The starting design was a 70-residue minibinder that laid one strand alongside a strand of the bacterial UPF0735 ACT domain-containing protein H9Q81_07875 and rested a helix against the neighboring helix and loops. All structures and outcomes here were computed rather than measured.

Target: MNNKYLIVDKNIVPEYFEKVIEARDLIKNGKCTNVSEAVKIVGISRSTYYKYKDSVFLPSDNNIGKKALISMMLEDKSGALSEILNLLSSCECNIITINQNIPINGVASVVISLDVSKATTHIEDILDKLESSKYILSSRLVALG

Starting design: DDDDDDKTYTLKFPITEKSKKGGVERELNLEFQFTFIAPDEDDLEEALRYLKRNVEEIREWARDRIERLQ

Folding the sequences together gives this model.
Amino acid sequence: MNNKYLIVDKNIVPEYFEKVIEARDLIKNGKCTNVSEAVKIVGISRSTYYKYKDSVFLPSDNNIGKKALISMMLEDKSGALSEILNLLSSCECNIITINQNIPINGVASVVISLDVSKATTHIEDILDKLESSKYILSSRLVALG
Amino acid sequence: DDDDDDKTYTLKFPITEKSKKGGVERELNLEFQFTFIAPDEDDLEEALRYLKRNVEEIREWARDRIERLQ
């Protein structure tokens, strides 16, 4: 699913892709009441608009293609890891990798890579949930992209 | 008694769980990686026991998770 889309420099795609996005926004924000009006304003055909309207997006439109890398320190206790996995899954994140070091003085270092494209909440809220667990001593977002 | 603690091991375990419920097939895939330093046999045995516990915990979680997906 997340491999369906590419993120590319707009200068290497047909100029009318950007115009499709503009026309869609005009209808969405109510500046235009129909497609005919919107496409006339931005300078594309109705057929071009309908061909691409569900296929081109700005990266900021949603969490498409986003991956997160979260580092955490947790207590070496049975059930601690599964609690973290359940918390992340409750936000509809898909866990891709779990990297764990052997505990030192009862503390384990864990780094988890996530697919957050379908997440039901913002990454900051996910981090807040992790910090609320009694097993987690610290957590931080290492990378989002 | 020397500096033999420079050997770092990373073990990789693909974990796959599959479920077919009501004609719907679901698959959960993830990779668990475990990194440790084991300068002697006692440290190695401890690391392997910890690894076994965590792998079992992750597999049990994955089985429970895939059955809850609808």
């Amino acid at each position: 699913m997340n491999n369906k889309y590419l993120i590319v420099d707009k200068n290497i795609v047909p100029e009318y892709f950007e115009k499709v996005i503009e026309a869609r926004d005009l209808i969405k924000n109510g500046k235009c009441t129909n497609v005919s009006e919107a496409v006339k304003i931005v300078g594309i055909s109705r057929s071009t608009y309908y061909k691409y309207k569900d296929s081109v997006f700005l990266p900021s439109d949603n969490n498409i293609g986003k991956k997160a890398l979260i580092s955490m320190m947790l207590e070496d206790k049975s059930g601690a890891l599964s609690e973290i996995l359940n918390l992340l899954s409750s936000c509809e994140c898909n866990i891709i990798t779990i990297n764990q070091n052997i505990p030192i003085n009862g503390v384990a270092s864990v780094v988890i890579s996530l697919d957050v494209s379908k997440a039901t909440t913002h990454i900051e809220d996910i981090l807040d949930k992790l910090e609320s667990s009694k097993y987690i001593l610290s957590s931080r977002l290492v990378a989002l992209g | 008694d020397d500096d033999d603690d420079d050997k770092t091991y990373t073990l990789k375990f693909p974990i796959t769980e599959k479920s077919k419920k009501g004609g719907v097939e679901r698959e959960l895939n993830l990779e668990f990686q475990f990194t440790f330093i084991a300068p002697d046999e006692d440290d190695l045995e401890e690391a392997l026991r910890y690894l076994k516990r965590n792998v079992e915990e992750i597999r049990e979680w994955a089985r429970d998770r895939i059955e809850r997906l609808q």

Glu31, Gln33 and Thr35, in the binder's second strand, made backbone hydrogen bonds with target Ile96, Ile98, Gln100 and Ile102. The binder's second helix covered target Leu81 and Leu85, with salt bridges to the target's Asp76 and Glu92 on either side.

The first step, Q70N at the binder's C-terminus, was predicted to be neutral and was not kept. Neither amide side chain made steady contact with the target.

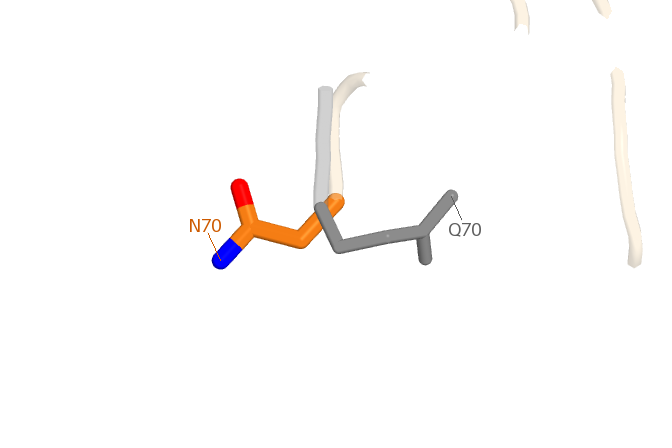
Q70N, with no target residue near enough to draw; close-ups show the old side chain in gray, the new in orange and target residues in blue. Throughout, dashed lines are the polar contacts of just the one model drawn; the discussion ignores those that don't recur across predictions.

E46Y, in the second helix, came out ahead in the prediction and became the running best. Glutamate had made no steady contact, whereas tyrosine hydrogen-bonded to target Asp76 and packed against target Ile102. A ring tipped with a hydroxyl probably suited this mixed acidic and hydrophobic patch better than a negative charge.

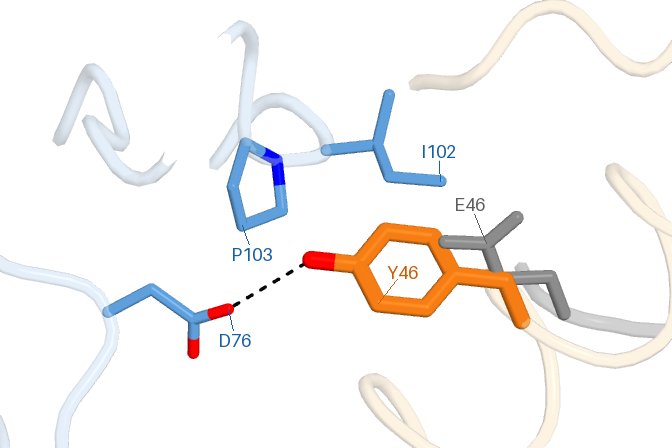
E46Y with target Asp76, Ile102 and Pro103.

F32L, in the pairing strand, was predicted to bind more weakly and was dropped. Phenylalanine had lain against target Ile98 and Gln100, but leucine reached only Ile98, and the backbone bond from binder Thr35 to target Ile102 disappeared. The smaller side chain may have supported the paired strands less well.

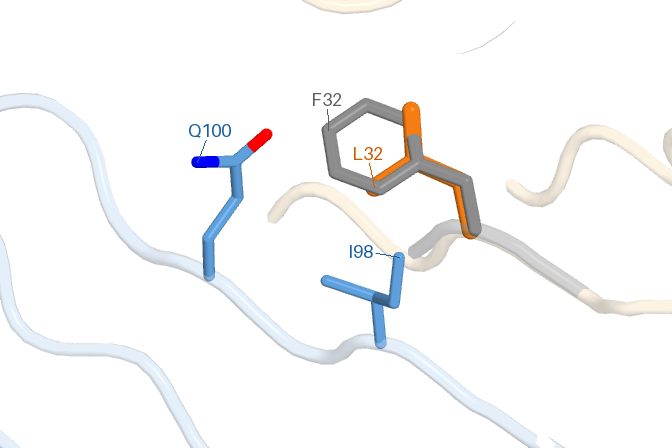
F32L with target Ile98 and Gln100.

The helix replacement I58L gave a poorer predicted binder, so isoleucine stayed. It had bridged target Leu81 and Ile98, while leucine touched only the latter. Because the two are isomers, side-chain shape was the likely cause.

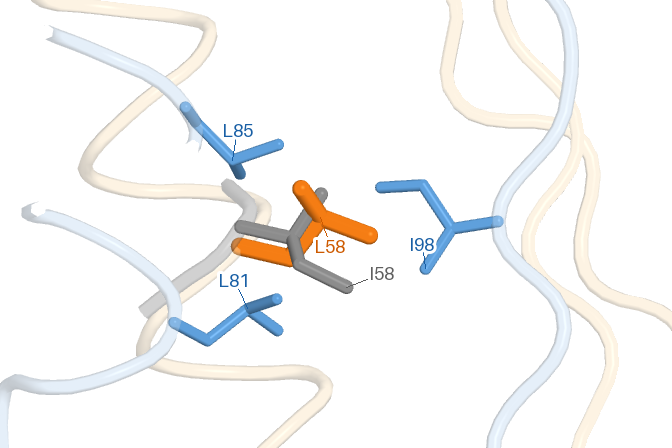
I58L with target Leu81, Leu85 and Ile98.

F36L, at the strand's end, was predicted to be deleterious and was set aside. Both residues packed against target Ile102, and binder Tyr46 and Ala47 even gained contacts nearby, so the contacts did not explain the result.

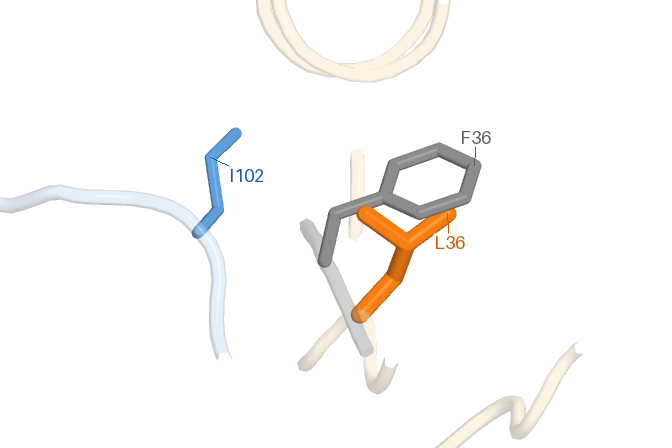
F36L with target Ile102.

In the helix, Y50N came out level in the prediction and was not adopted. Asparagine preserved tyrosine's hydrogen bond to target Gln100 and its packing against target Pro103, and met target Asp76 with a hydrogen bond instead of packing. A small polar residue could apparently stand in for the ring.

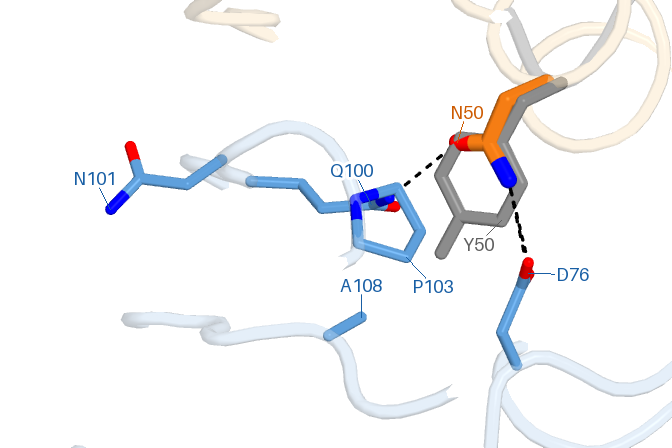
Y50N with target Asp76, Gln100 and Pro103.

T35N, in the strand, was predicted to bind more tightly and joined E46Y in the running best. Asparagine retained the backbone bonds to target Gln100 and Ile102 and added hydrogen bonds to target Asn99 and Asn101. Its amide, which can both donate and accept, plausibly complemented those two target amides.

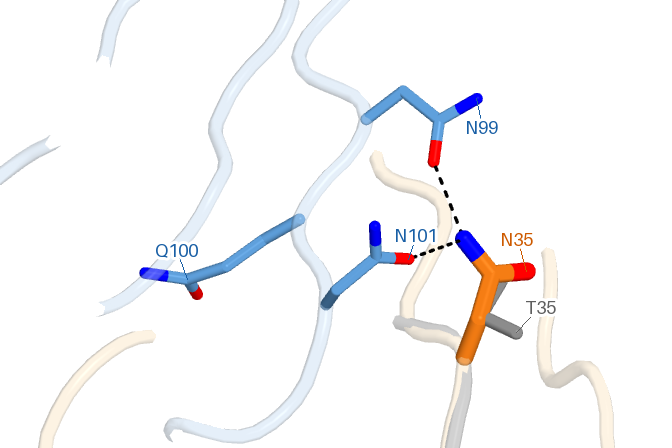
T35N with target Asn99, Gln100 and Asn101.

Earlier in the strand, N29D left predicted binding about the same and was not retained. Both residues only grazed target Ile95, so the new charge seemingly had little to act on.

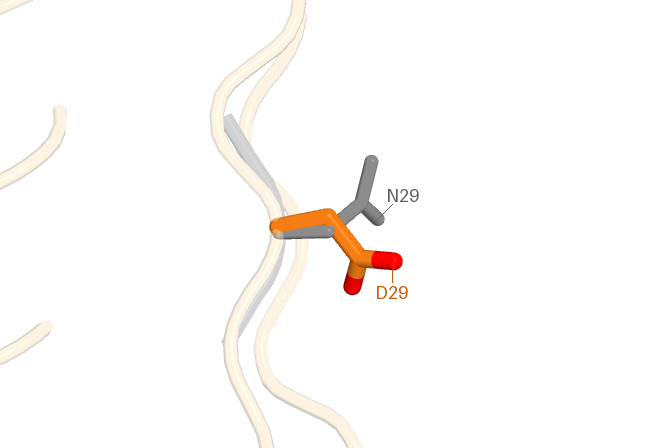
N29D, with no target residue close enough to show.

F32M, another strand replacement, came out behind in the prediction and was discarded. Methionine kept the packing against target Ile98 and Gln100, although binder Asn54 lost its hydrogen bond to that glutamine. Taken with F32L, this suggested that the flat, rigid ring offered more than reach alone.

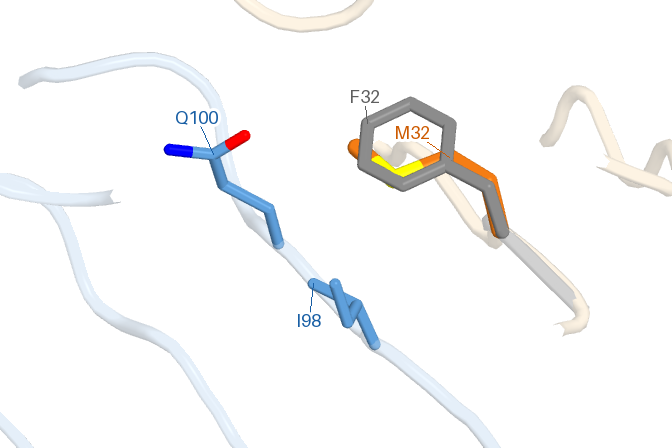
F32M with target Ile98 and Gln100.

E57Y, in the helix, was predicted to destabilize the complex, and glutamate remained. It had hydrogen-bonded to the backbone of target Gly79, Leu81 and Ser82, at the start of the target's helix. Tyrosine exchanged this network for a hydrogen bond to target Ser78. A helix's first turn exposes backbone NH groups that suit a carboxylate, so losing this cap was the probable cost.

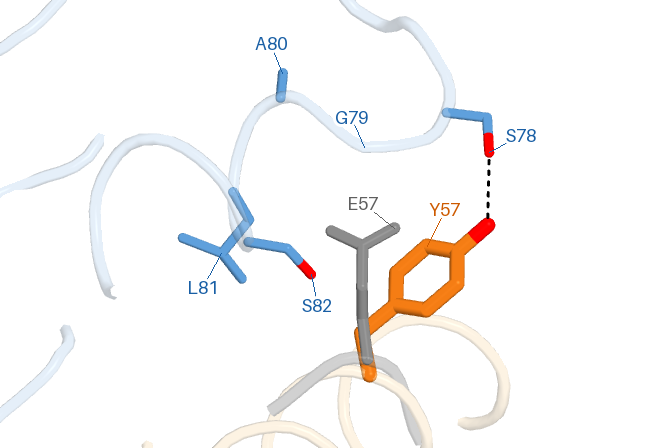
E57Y with target Ser78, Gly79, Ala80, Leu81 and Ser82.

The next step, Y50E in the helix, was predicted to be neutral, leaving the running best unchanged. Glutamate still touched target Pro103, but lost the contacts with target Gln100 and brought a like charge near target Asp76. New contacts elsewhere, including a hydrogen bond from binder Gln33 to target Asn99, may have compensated.

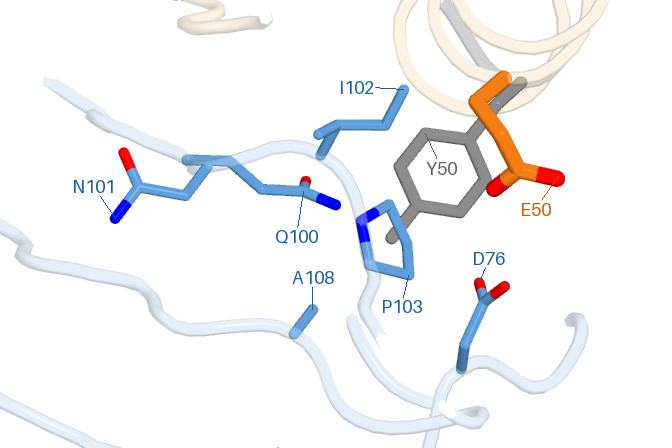
Y50E with target Asp76, Gln100 and Pro103.

I37V, in the loop after the strand, made no clear difference to the prediction and was not kept. Isoleucine had merely brushed target Ile102, and valine made no steady contact, so there was probably little to lose.

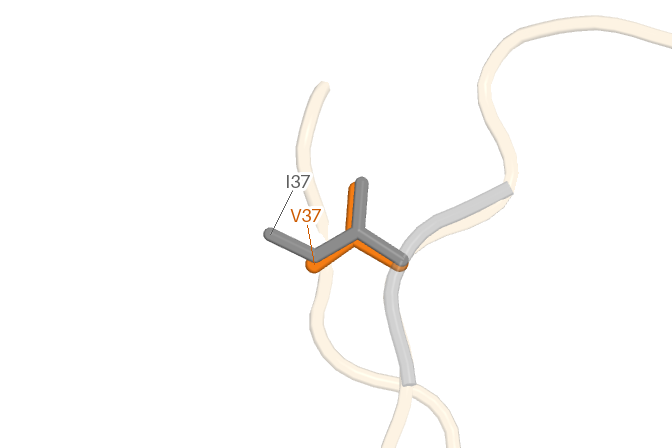
I37V, with no target residue within drawing distance.

Back in the strand, N35V was a poorer predicted binder and was rejected. The backbone pairing survived, but valine's nonpolar side chain could not replace the hydrogen bonds to target Asn99 and Asn101, which likely outweighed its usual preference for strands.

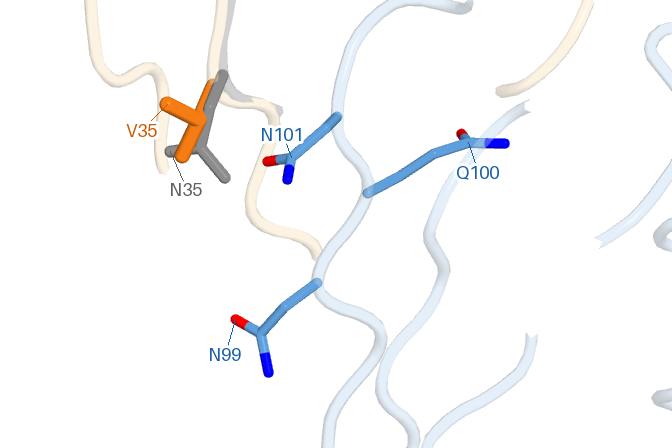
N35V with target Asn99, Gln100 and Asn101.

N35S, at the same position, was predicted to bind more weakly, so asparagine stayed. Serine also kept the backbone pairing while losing the bonds to target Asn99 and Asn101. As with the original threonine, a short hydroxyl side chain seemed unable to do the amide's work.

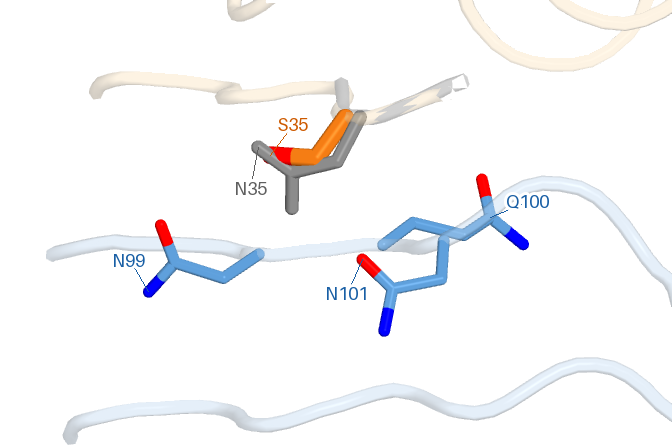
N35S with target Asn99, Gln100 and Asn101.

L30V, toward the other end of the paired segment, was predicted to be beneficial and was carried forward. Valine kept leucine's packing against target Ile95 and Ile98 and added target Thr97. Elsewhere, binder Tyr46, Arg53 and Ile58 gained packing contacts, while binder Asn54 and Trp61 lost hydrogen bonds to target Gln100 and Asn86, respectively. The compact, beta-branched residue may have let the strand settle more closely.

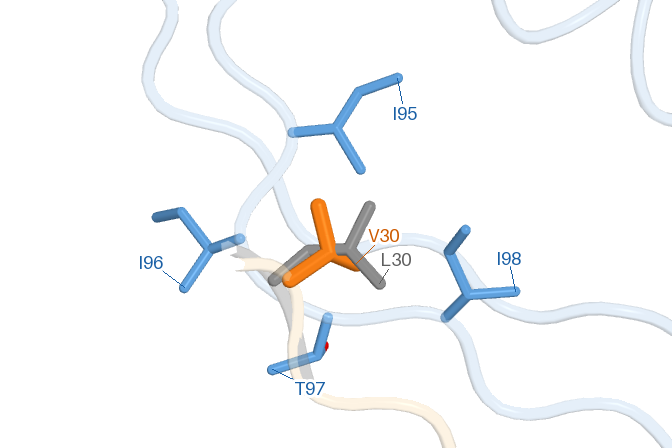
L30V with target Ile95, Ile96, Thr97 and Ile98.

R65P, late in the helix, came out far behind in the prediction and was not kept. Arginine had packed against target Ser89 and formed a salt bridge with target Glu92, whereas proline made no steady contact. Proline also lacks the backbone NH needed for helical hydrogen bonding, so both lost contacts and a disturbed helix may have contributed.

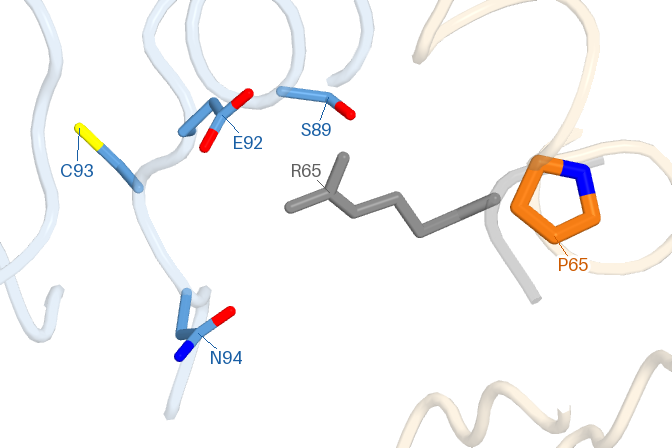
R65P with target Ser89, Glu92, Cys93 and Asn94.

The best design overall combined E46Y, T35N and L30V. It came out far ahead of the starting design in the prediction, with a confidently modelled interface.

Final design: DDDDDDKTYTLKFPITEKSKKGGVERELNVEFQFNFIAPDEDDLEYALRYLKRNVEEIREWARDRIERLQ

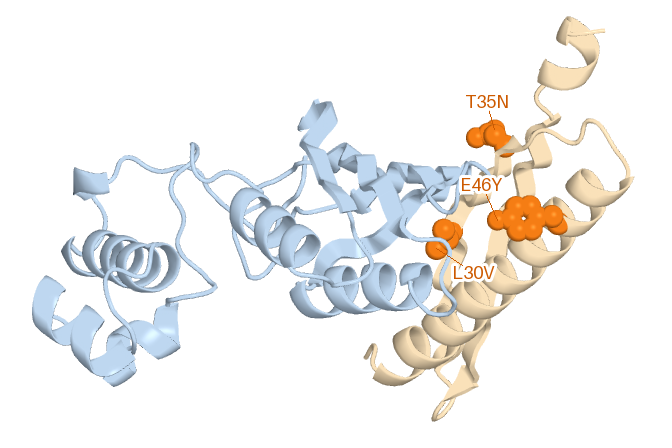
The final complex, with the target in pale blue, the binder in pale orange and the side chains that differ from the start as orange spheres.

The predictions favored a binder that paired its backbone with the target from Ile96 to Ile102 and covered the adjacent surface with a helix. Along the binder's strand, they preferred a compact valine at position 30, aromatic rings at 32 and 36, and an amide at 35 to meet target Asn99 and Asn101. Along its helix, they preferred tyrosine at 46 between target Asp76 and Ile102, a carboxylate at 57 to cap the target's helix, isoleucine at 58 against the hydrophobic patch, and arginine at 65 near target Glu92, though only proline was compared there. Binder Phe34 and Trp61 also lay in the interface but were never varied.

Binder position 50 tolerated both polar replacements, and conservative changes at 29, 37 and 70 mattered little. The predictions argued against giving up the rings at 32 and 36, moving the branch at 58, removing the amide at 35 or the cap at 57, and putting proline in the contacting helix.